# Nanobody variants against a Chlorobiaceae anti-sigma factor antagonist

The target is an anti-sigma factor antagonist from Chlorobiaceae, possibly a single domain of it.

Target sequence: MIFHLDTSTGQSVGIVTLKNRIDASNSSELQKVFTQWLQQASVFIFDCKELDFIDSSGLGAIVSCLRKALEQHGDLKLAALGPKVSMIFELTKAKQLFSIFSDATEALQSFSTVGTK

Starting nanobody, numbered sequentially: EVQLVESGGGLVQPGRSLTLSCAASGFISDDDVMGWYRQAPGKQRELVALIGDGKTYYADSVKGRFTISRDNAKNSIYLQMNSLRPEDTALYYCAKLILERSGGDFYLYEYWGQGTQVTVSS

Co-folded model of the target and the binder:
């Protein structure tokens, strides 16, 4: 997984690229590093374009990350869910917890309208 | 704490059938998801089937051969495995996912069994 900070919208947005799989082997690591990333931003995008698989442990880790972001008055948005990953979010009703976008660019633009309007 | 106990694994010949069972010691609701995962030696754990919210999902490799079912009164799920192949050989895990929404908060709890071995060989 890869993290970078985007400041182009006038606020710091943490962009996390998830790759291959999030499961029991790495879900604890995601939660640990996300706590560190919360030191740099309170709003996040998880780009799932390259995420091929998620299980219940991985889903739990992502839901935990959302809760932590919301506790700091931020948010966590999802982008580019594949059909298989999307089905797991749907079955668990976790899909309704998130704002979901077709790609990371659209998710990022959703933060750029937070300004003076 | 929820405990999950799998049973029904064994050694079978290719083309035969097995039924796996998973009994949960805790409460099941309609918002819960339960399912089966498997892990072959040297491979990553993979999703086999999920059941929840009136829907089922199957991995492409087992679709049409495996059927997941749930009996909420018994807090149990089942996996009917037909037309077993050597590549179905794995340790099969039962999983339960509980999404709780209480006090304006939301928590996702996950529980795993110890696994039951299925070996398909001639």
């Amino acid at each position: 997984m890869i993290f970078h900070l985007d400041t182009s919208t006038g606020q710091s947005v943490g962009i996390v690229t998830l790759k291959n799989r999030i499961d029991a082997s790495n879900s604890s690591e995601l939660q640990k590093v996300f706590t560190q990333w919360l030191q740099q931003a309170s709003v996040f995008i998880f780009d799932c374009k390259e995420l091929d698989f998620i299980d219940s442990s991985g889903l739990g880790a992502i839901v935990s990350c959302l809760r932590k972001a919301l506790e700091q008055h931020g948010d966590l948005k999802l982008a580019a869910l594949g059909p298989k990953v999307s089905m797991i979010f749907e079955l668990t009703k976790a899909k309704q917890l998130f704002s979901i976008f077709s790609d990371a660019t659209e998710a990022l633009q959703s933060f750029s309208t937070v300004g003076t309007k | 704490e929820v405990q999950l106990v799998e049973s029904g694994g064994g050694l079978v010949q290719p083309g035969r059938s097995l039924t796996l069972s998973c009994a949960a010691s805790g409460f099941i609701s309609d918002d819960d998801v339960m399912g089966w995962y498997r892990q072959a030696p040297g491979k990553q754990r993979e999703l086999v089937a999920l059941i929840g919210d009136g829907k089922t999902y199957y991995a492409d490799s087992v679709k049409g051969r495996f059927t997941i079912s749930r009996d909420n009164a018994k807090n149990s799920i089942y996996l009917q495995m037909n037309s077993l192949r050597p590549e179905d050989t794995a340790l099969y895990y039962c999983a339960k996912l509980i999404l709780e929404r209480s006090g304006g908060d939301f928590y996702l709890y996950e529980y795993w069994g110890q696994g039951t071995q299925v070996t398909v060989s001639s």

All structures and effects here come from computational prediction, and none has been confirmed by experiment.

## 1. L97Y, F106R, E110R

Together, the CDR3 replacements L97Y, F106R and E110R are computed to be unfavorable against the starting nanobody, which remains the template. In the template, L97 rests against target S56 and T92, F106 covers a largely hydrophobic helical patch (target V63, L66, R67, L70 and L97), and E110 hydrogen bonds to target S57. The mutant cannot be placed reliably. Arginine seems a poor match for that patch, but the loss cannot be assigned to any one replacement.

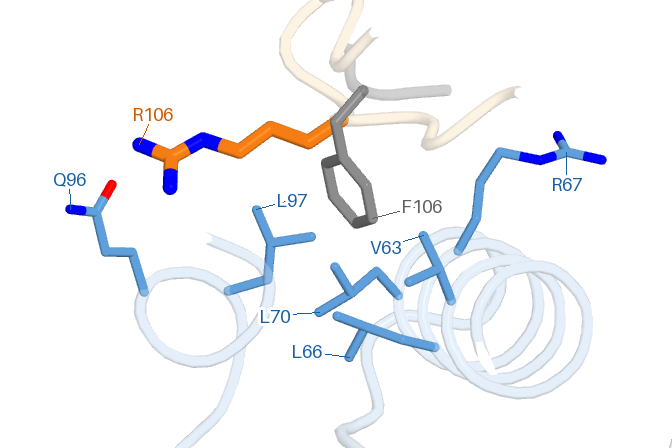
F106R beside target V63, L66, R67, L70 and L97, with the old side chain gray, the new one orange and target residues blue. Throughout, dashed lines are the polar contacts of just the one model drawn; the text counts only contacts that most of the models share.

## 2. D105Y

D105Y in CDR3 is computed to be favorable and becomes part of the template. The aspartate sits near target E71, another negative charge, whereas the tyrosine lies against target R67, L70 and E71. Relief of repulsion and added packing probably both help, even though binder F106 loses touch with target V63.

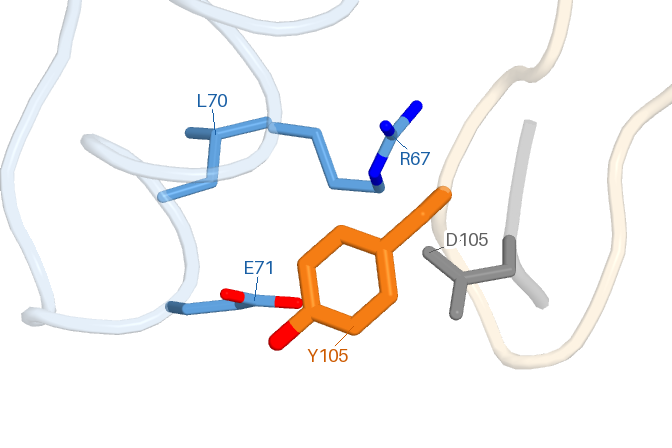
D105Y with target R67, L70 and E71.

## 3. L99T

The CDR3 replacement L99T is computed to be unfavorable. Leucine reaches target K93, A94 and L97, while the shorter, more polar threonine meets T92 instead. Elsewhere, binder F106 gains target V63 and A94, but binder V33 loses target T92, and Y105 loses target L70 and E71. Leucine's hydrophobic reach may help seat the whole loop.

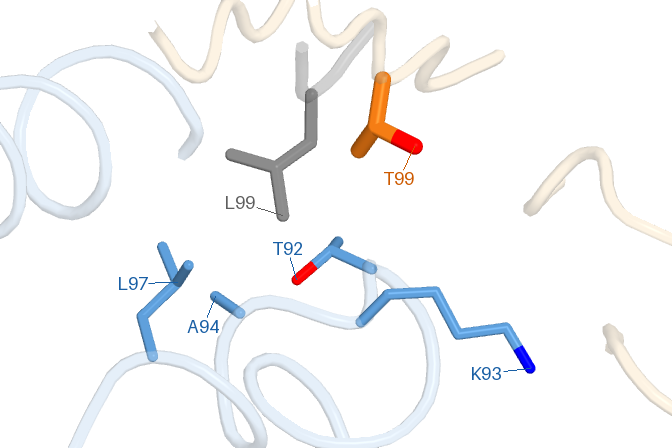
L99T near target T92, K93, A94 and L97.

## 4. G52V, D53Y, Y57L

Combining G52V, D53Y and Y57L in CDR2 is computed to be strongly unfavorable. In the template, G52 grazes target L91, and D53 grazes target E90 and L91. Binder Y57 does more, contacting target F53, K84 and I88 and hydrogen bonding to the I54 backbone. The mutant has no dependable modelled complex, so loss of the ring and crowding from the larger side chains both remain possible causes.

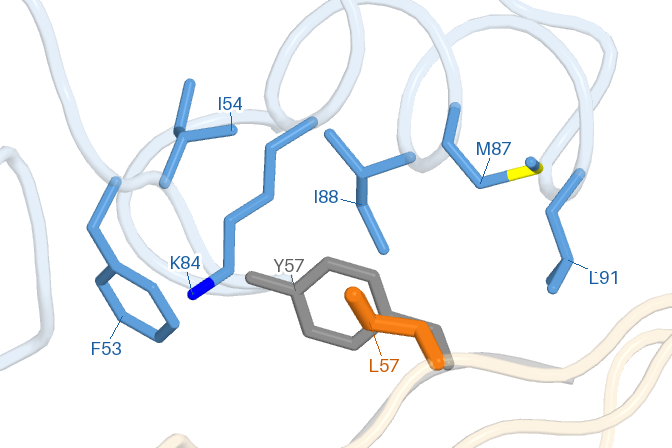
Y57L, with the mutant laid onto the template's pose, among target F53, I54, K84, M87 and I88.

## 5. E110A

On its own, E110A in CDR3 is computed to be strongly unfavorable. The template's glutamate hydrogen bonds to target S56, near the start of a helix, where acidic groups are often well accommodated. Alanine's side chain cannot make that bond. The mutant's placement is uncertain, but the result suggests that E110 is a polar anchor.

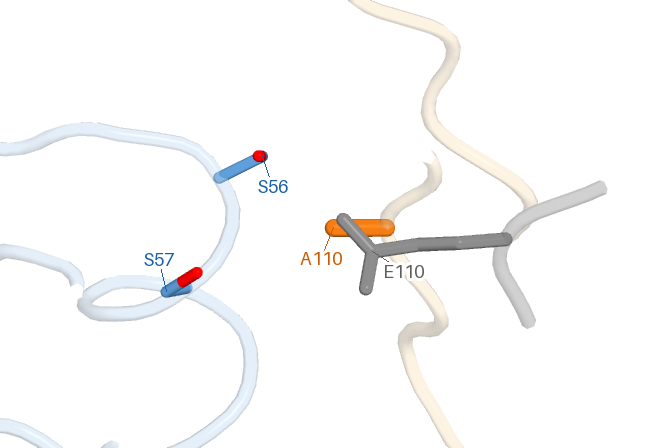
E110A next to target S56 and S57.

## 6. G52A, Y107H, L108D

This mutant joins G52A in CDR2 with Y107H and L108D in CDR3, and is computed to be strongly unfavorable. In the template, G52 skims target L91, Y107 leans on target R67, and L108 covers target L59 and G60. Burying an aspartate against that nonpolar stretch of helix would plausibly be costly. Without a trustworthy pose, however, its effect cannot be separated from the other two.

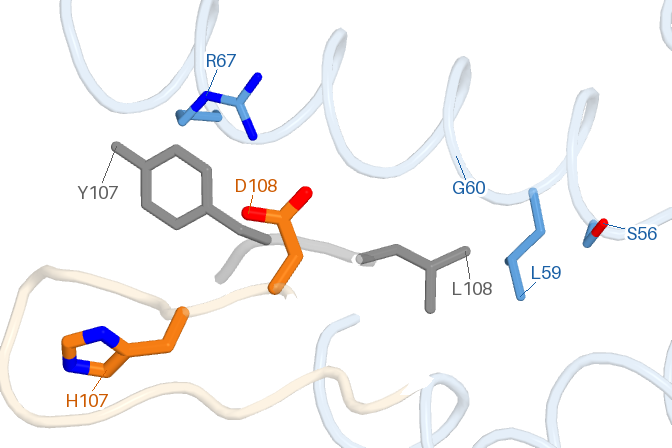
L108D and Y107H, overlaid on the template's pose, with target S56, L59, G60 and R67.

## 7. L50A, T56L, L97R

A strongly unfavorable effect is computed for L50A and T56L in CDR2 plus L97R in CDR3. Template L50 lies against target L91, which T56 only brushes, and binder L97 contacts target S56. The prediction settles on no clear arrangement for the mutant. Alanine may leave a hydrophobic gap and arginine may add unwelcome bulk and charge, though neither is tested alone.

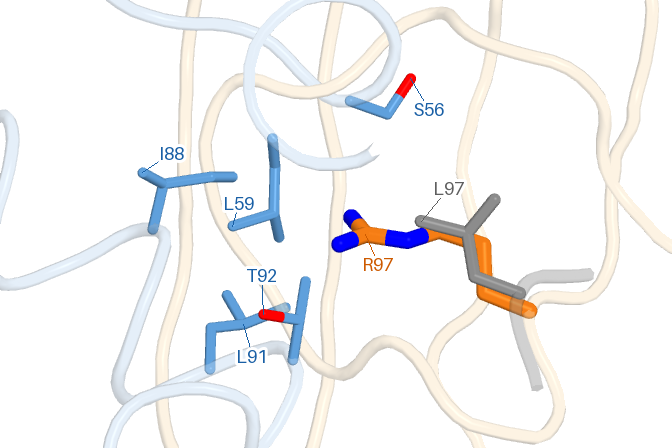
L97R, superimposed on the template's pose, near target S56, L59, I88, L91 and T92.

## 8. V33L

V33L in CDR1 is computed to be strongly unfavorable. Valine fits against target L91 and T92, and with leucine the complex is no longer predicted with confidence. Both side chains are hydrophobic, so size or shape is the likely problem: leucine is longer and branches farther from the backbone.

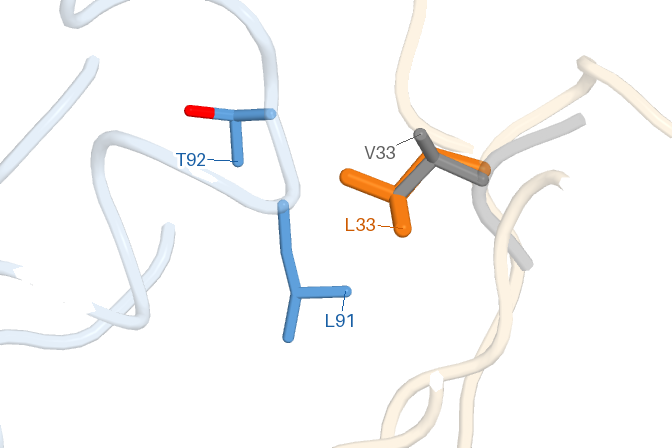
V33L beside target L91 and T92.

## 9. G52K

The CDR2 mutant G52K is computed to be strongly unfavorable. Glycine makes only glancing contact with target L91, and the lysine has no reliable position. There may be no room for a side chain, or the loop may need glycine's backbone freedom. Either would fit the valine and alanine mutants too, although those carry other replacements.

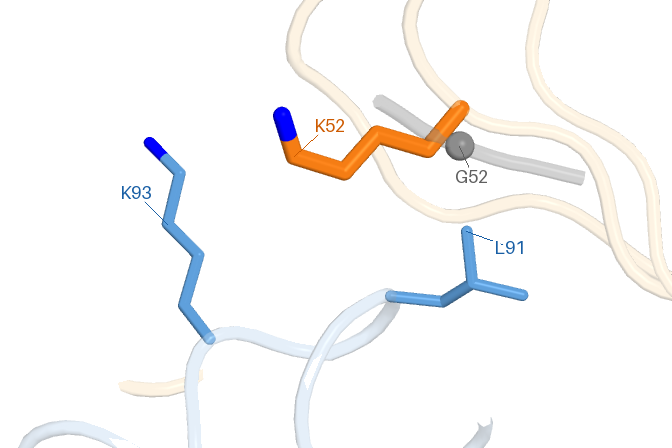
G52K near target L91 and K93.

## 10. Y107E

Y107E, in CDR3, is computed to be unfavorable. Tyrosine lies along target R67, and glutamate forms a salt bridge with the same residue, while binder Y105 loses contact with target L70. A new charge pair is not automatically a gain. Charged groups pay to shed water, and here the bridge apparently offers less than the aromatic packing it replaces.

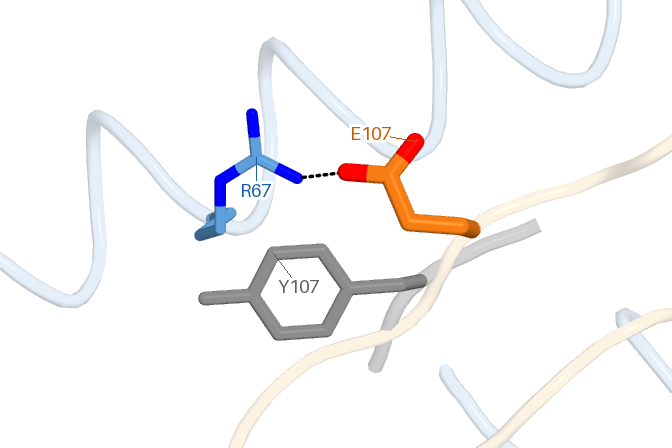
Y107E with target R67.

## 11. L50I

An unfavorable effect is computed for L50I in CDR2. Both isomers touch target L91, so the contacts do not explain the difference. Isoleucine's branching close to the backbone may fit less comfortably.

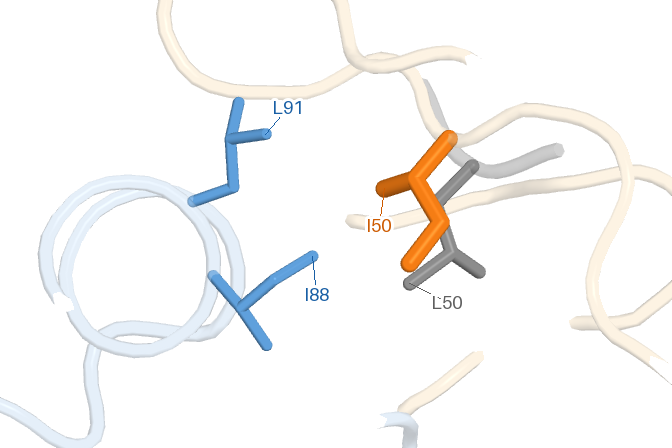
L50I beside target I88 and L91.

## 12. Y105R

Y105R in CDR3 is computed to be strongly unfavorable. It removes the ring that spans target R67, L70 and E71, and no credible pose results. Arginine could in principle pair with E71, but it would also approach the positive R67. Tyrosine outperforms both aspartate and arginine, suggesting that this mixed-charge surface prefers a neutral packing partner.

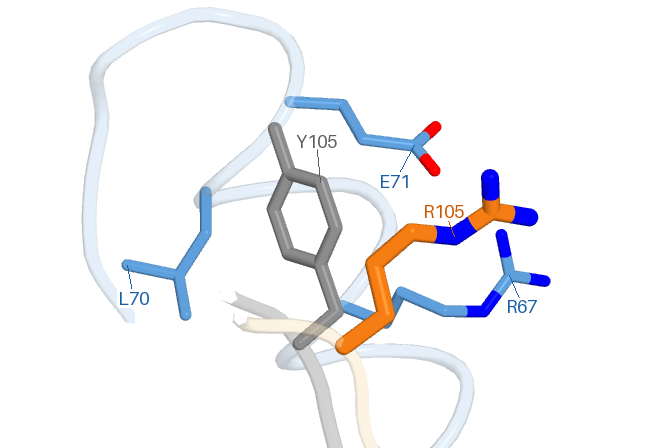
Y105R with target R67, L70 and E71.

## 13. D31E, Y105N, L108I

With D31E in CDR1 and Y105N and L108I in CDR3, the mutant is computed to be strongly unfavorable. Template D31 hydrogen bonds through its backbone to target K93, Y105 covers target R67, L70 and E71, and L108 sits over target L59 and G60. The new contacts cannot be read with confidence. Asparagine gives up the ring's broad surface, but the two conservative replacements could also contribute.

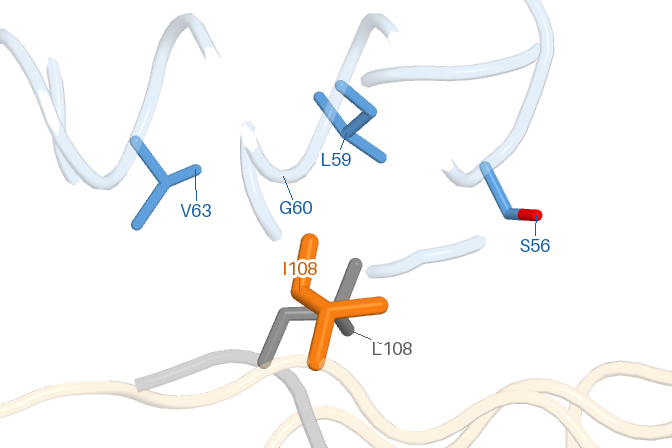
L108I near target S56, L59, G60 and V63.

## 14. K55Y, Y105L, F106T

K55Y in CDR2, combined with Y105L and F106T in CDR3, is computed to be strongly unfavorable. In the template, K55 touches target M87, and Y105 lies across target R67, L70 and E71. Binder F106 contacts target L97 and makes a backbone hydrogen bond to target R67. Changing both neighbors may unseat CDR3, but the mutant's geometry is unresolved and no single cause is isolated.

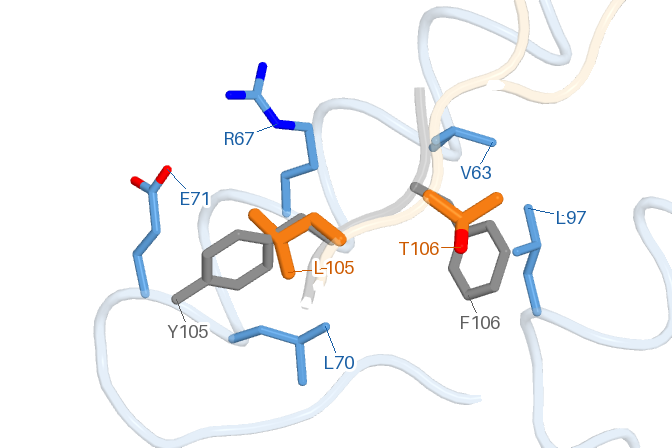
Y105L and F106T with target V63, R67, L70, E71 and L97.

## 15. F106P

F106P in CDR3 is computed to be strongly favorable, and it joins D105Y in the template. Proline keeps phenylalanine's contact with target L97 and the backbone hydrogen bond to target R67, while also nestling against target V63, L66, R67 and L70. Phenylalanine reaches those residues in the starting design, but not in the immediate template. Proline's compact ring may fit better beside Y105, and its restricted backbone may hold the loop in a suitable shape.

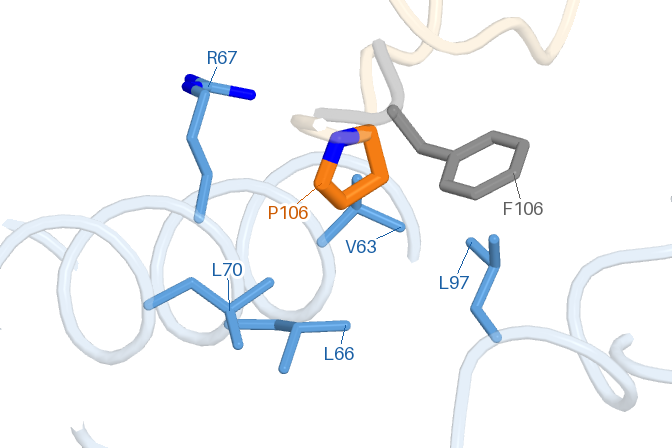
F106P among target V63, L66, R67, L70 and L97.

## 16. L50Y, Y57F, L97V

The combination of L50Y and Y57F in CDR2 with L97V in CDR3 is computed to be favorable, so all three enter the template. Y50 retains leucine's contact with target L91, adds I88, and hydrogen bonds to both the backbone and side chain of target S56. F57 keeps target M87 and I88 and adds F53 and K84. The shorter V97 only grazes target S56, where leucine makes fuller contact.

Framework Y37 also gains packing with target D55 and a hydrogen bond to the S56 backbone. Binder D31 trades its backbone bond to target K93 for packing, and binder K55 loses target L91. Valine may make room for Y50 to reach S56, but the gain can only be credited to the set.

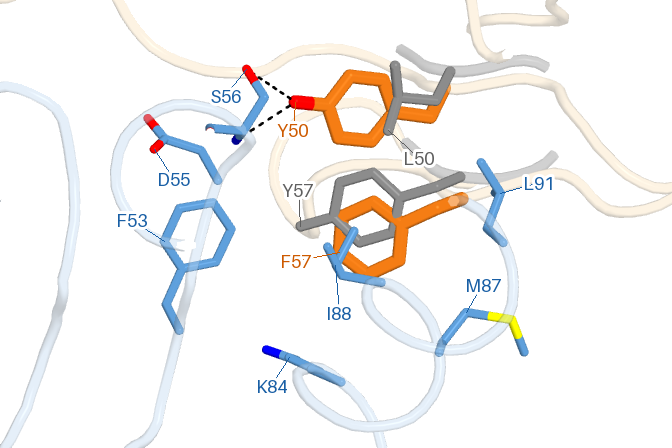
Y57F and L50Y with target F53, D55, S56, K84, M87, I88 and L91.

## 17. V33Q

The CDR1 replacement V33Q is computed to be strongly unfavorable. Glutamine keeps valine's contacts with target L91 and T92 and adds K93. Binder F57 gains target L91, and E110 gains a hydrogen bond to the target S57 backbone. However, binder Y50 loses its hydrogen bonds to target S56 and its packing with I88. Taken with V33L, this suggests that a longer side chain at position 33 disturbs the surrounding fit.

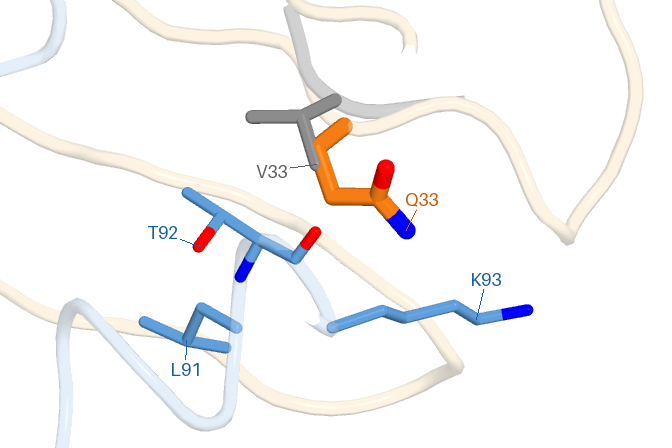
V33Q beside target L91, T92 and K93.

## The best design and what this target wants

The best design carries L50Y, Y57F, L97V, D105Y and F106P. It is computed to be strongly favorable relative to the start, and its interface is predicted with confidence.

Final sequence: EVQLVESGGGLVQPGRSLTLSCAASGFISDDDVMGWYRQAPGKQRELVAYIGDGKTFYADSVKGRFTISRDNAKNSIYLQMNSLRPEDTALYYCAKVILERSGGYPYLYEYWGQGTQVTVSS

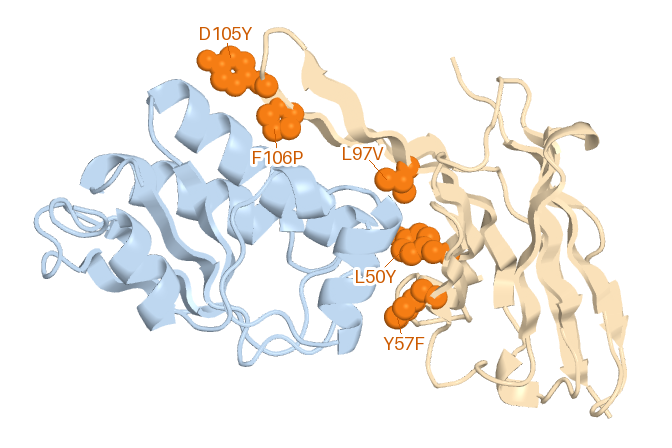
The whole final complex, with the target pale blue, the binder pale orange and side chains that differ from the start as orange spheres.

Along the target helix from L59 to E71, the predictions favor uncharged, closely fitting CDR3 side chains: tyrosines at 105 and 107 around target R67, and proline at 106 on the hydrophobic patch. Leucine is preferred to threonine at 99, where it reaches target V63, A94 and L97. Binder L108 covers target L59, G60 and V63, though it is never varied alone.

At target S56 and S57, the predictions favor hydrogen bonding partners, most clearly E110, with Y50 and Y37 also bonding to S56. Across target F53, M87, I88 and L91, they favor the aromatic Y50 and F57, tested together with the smaller V97. Binder D31 and D60 add modelled salt bridges to target K93 and K84, respectively, whose separate value is untested.

The predictions also favor keeping binder V33 and G52 small. They argue against longer side chains at either position, charges at 105 or 107, isoleucine at 50, and removal of the glutamate at 110.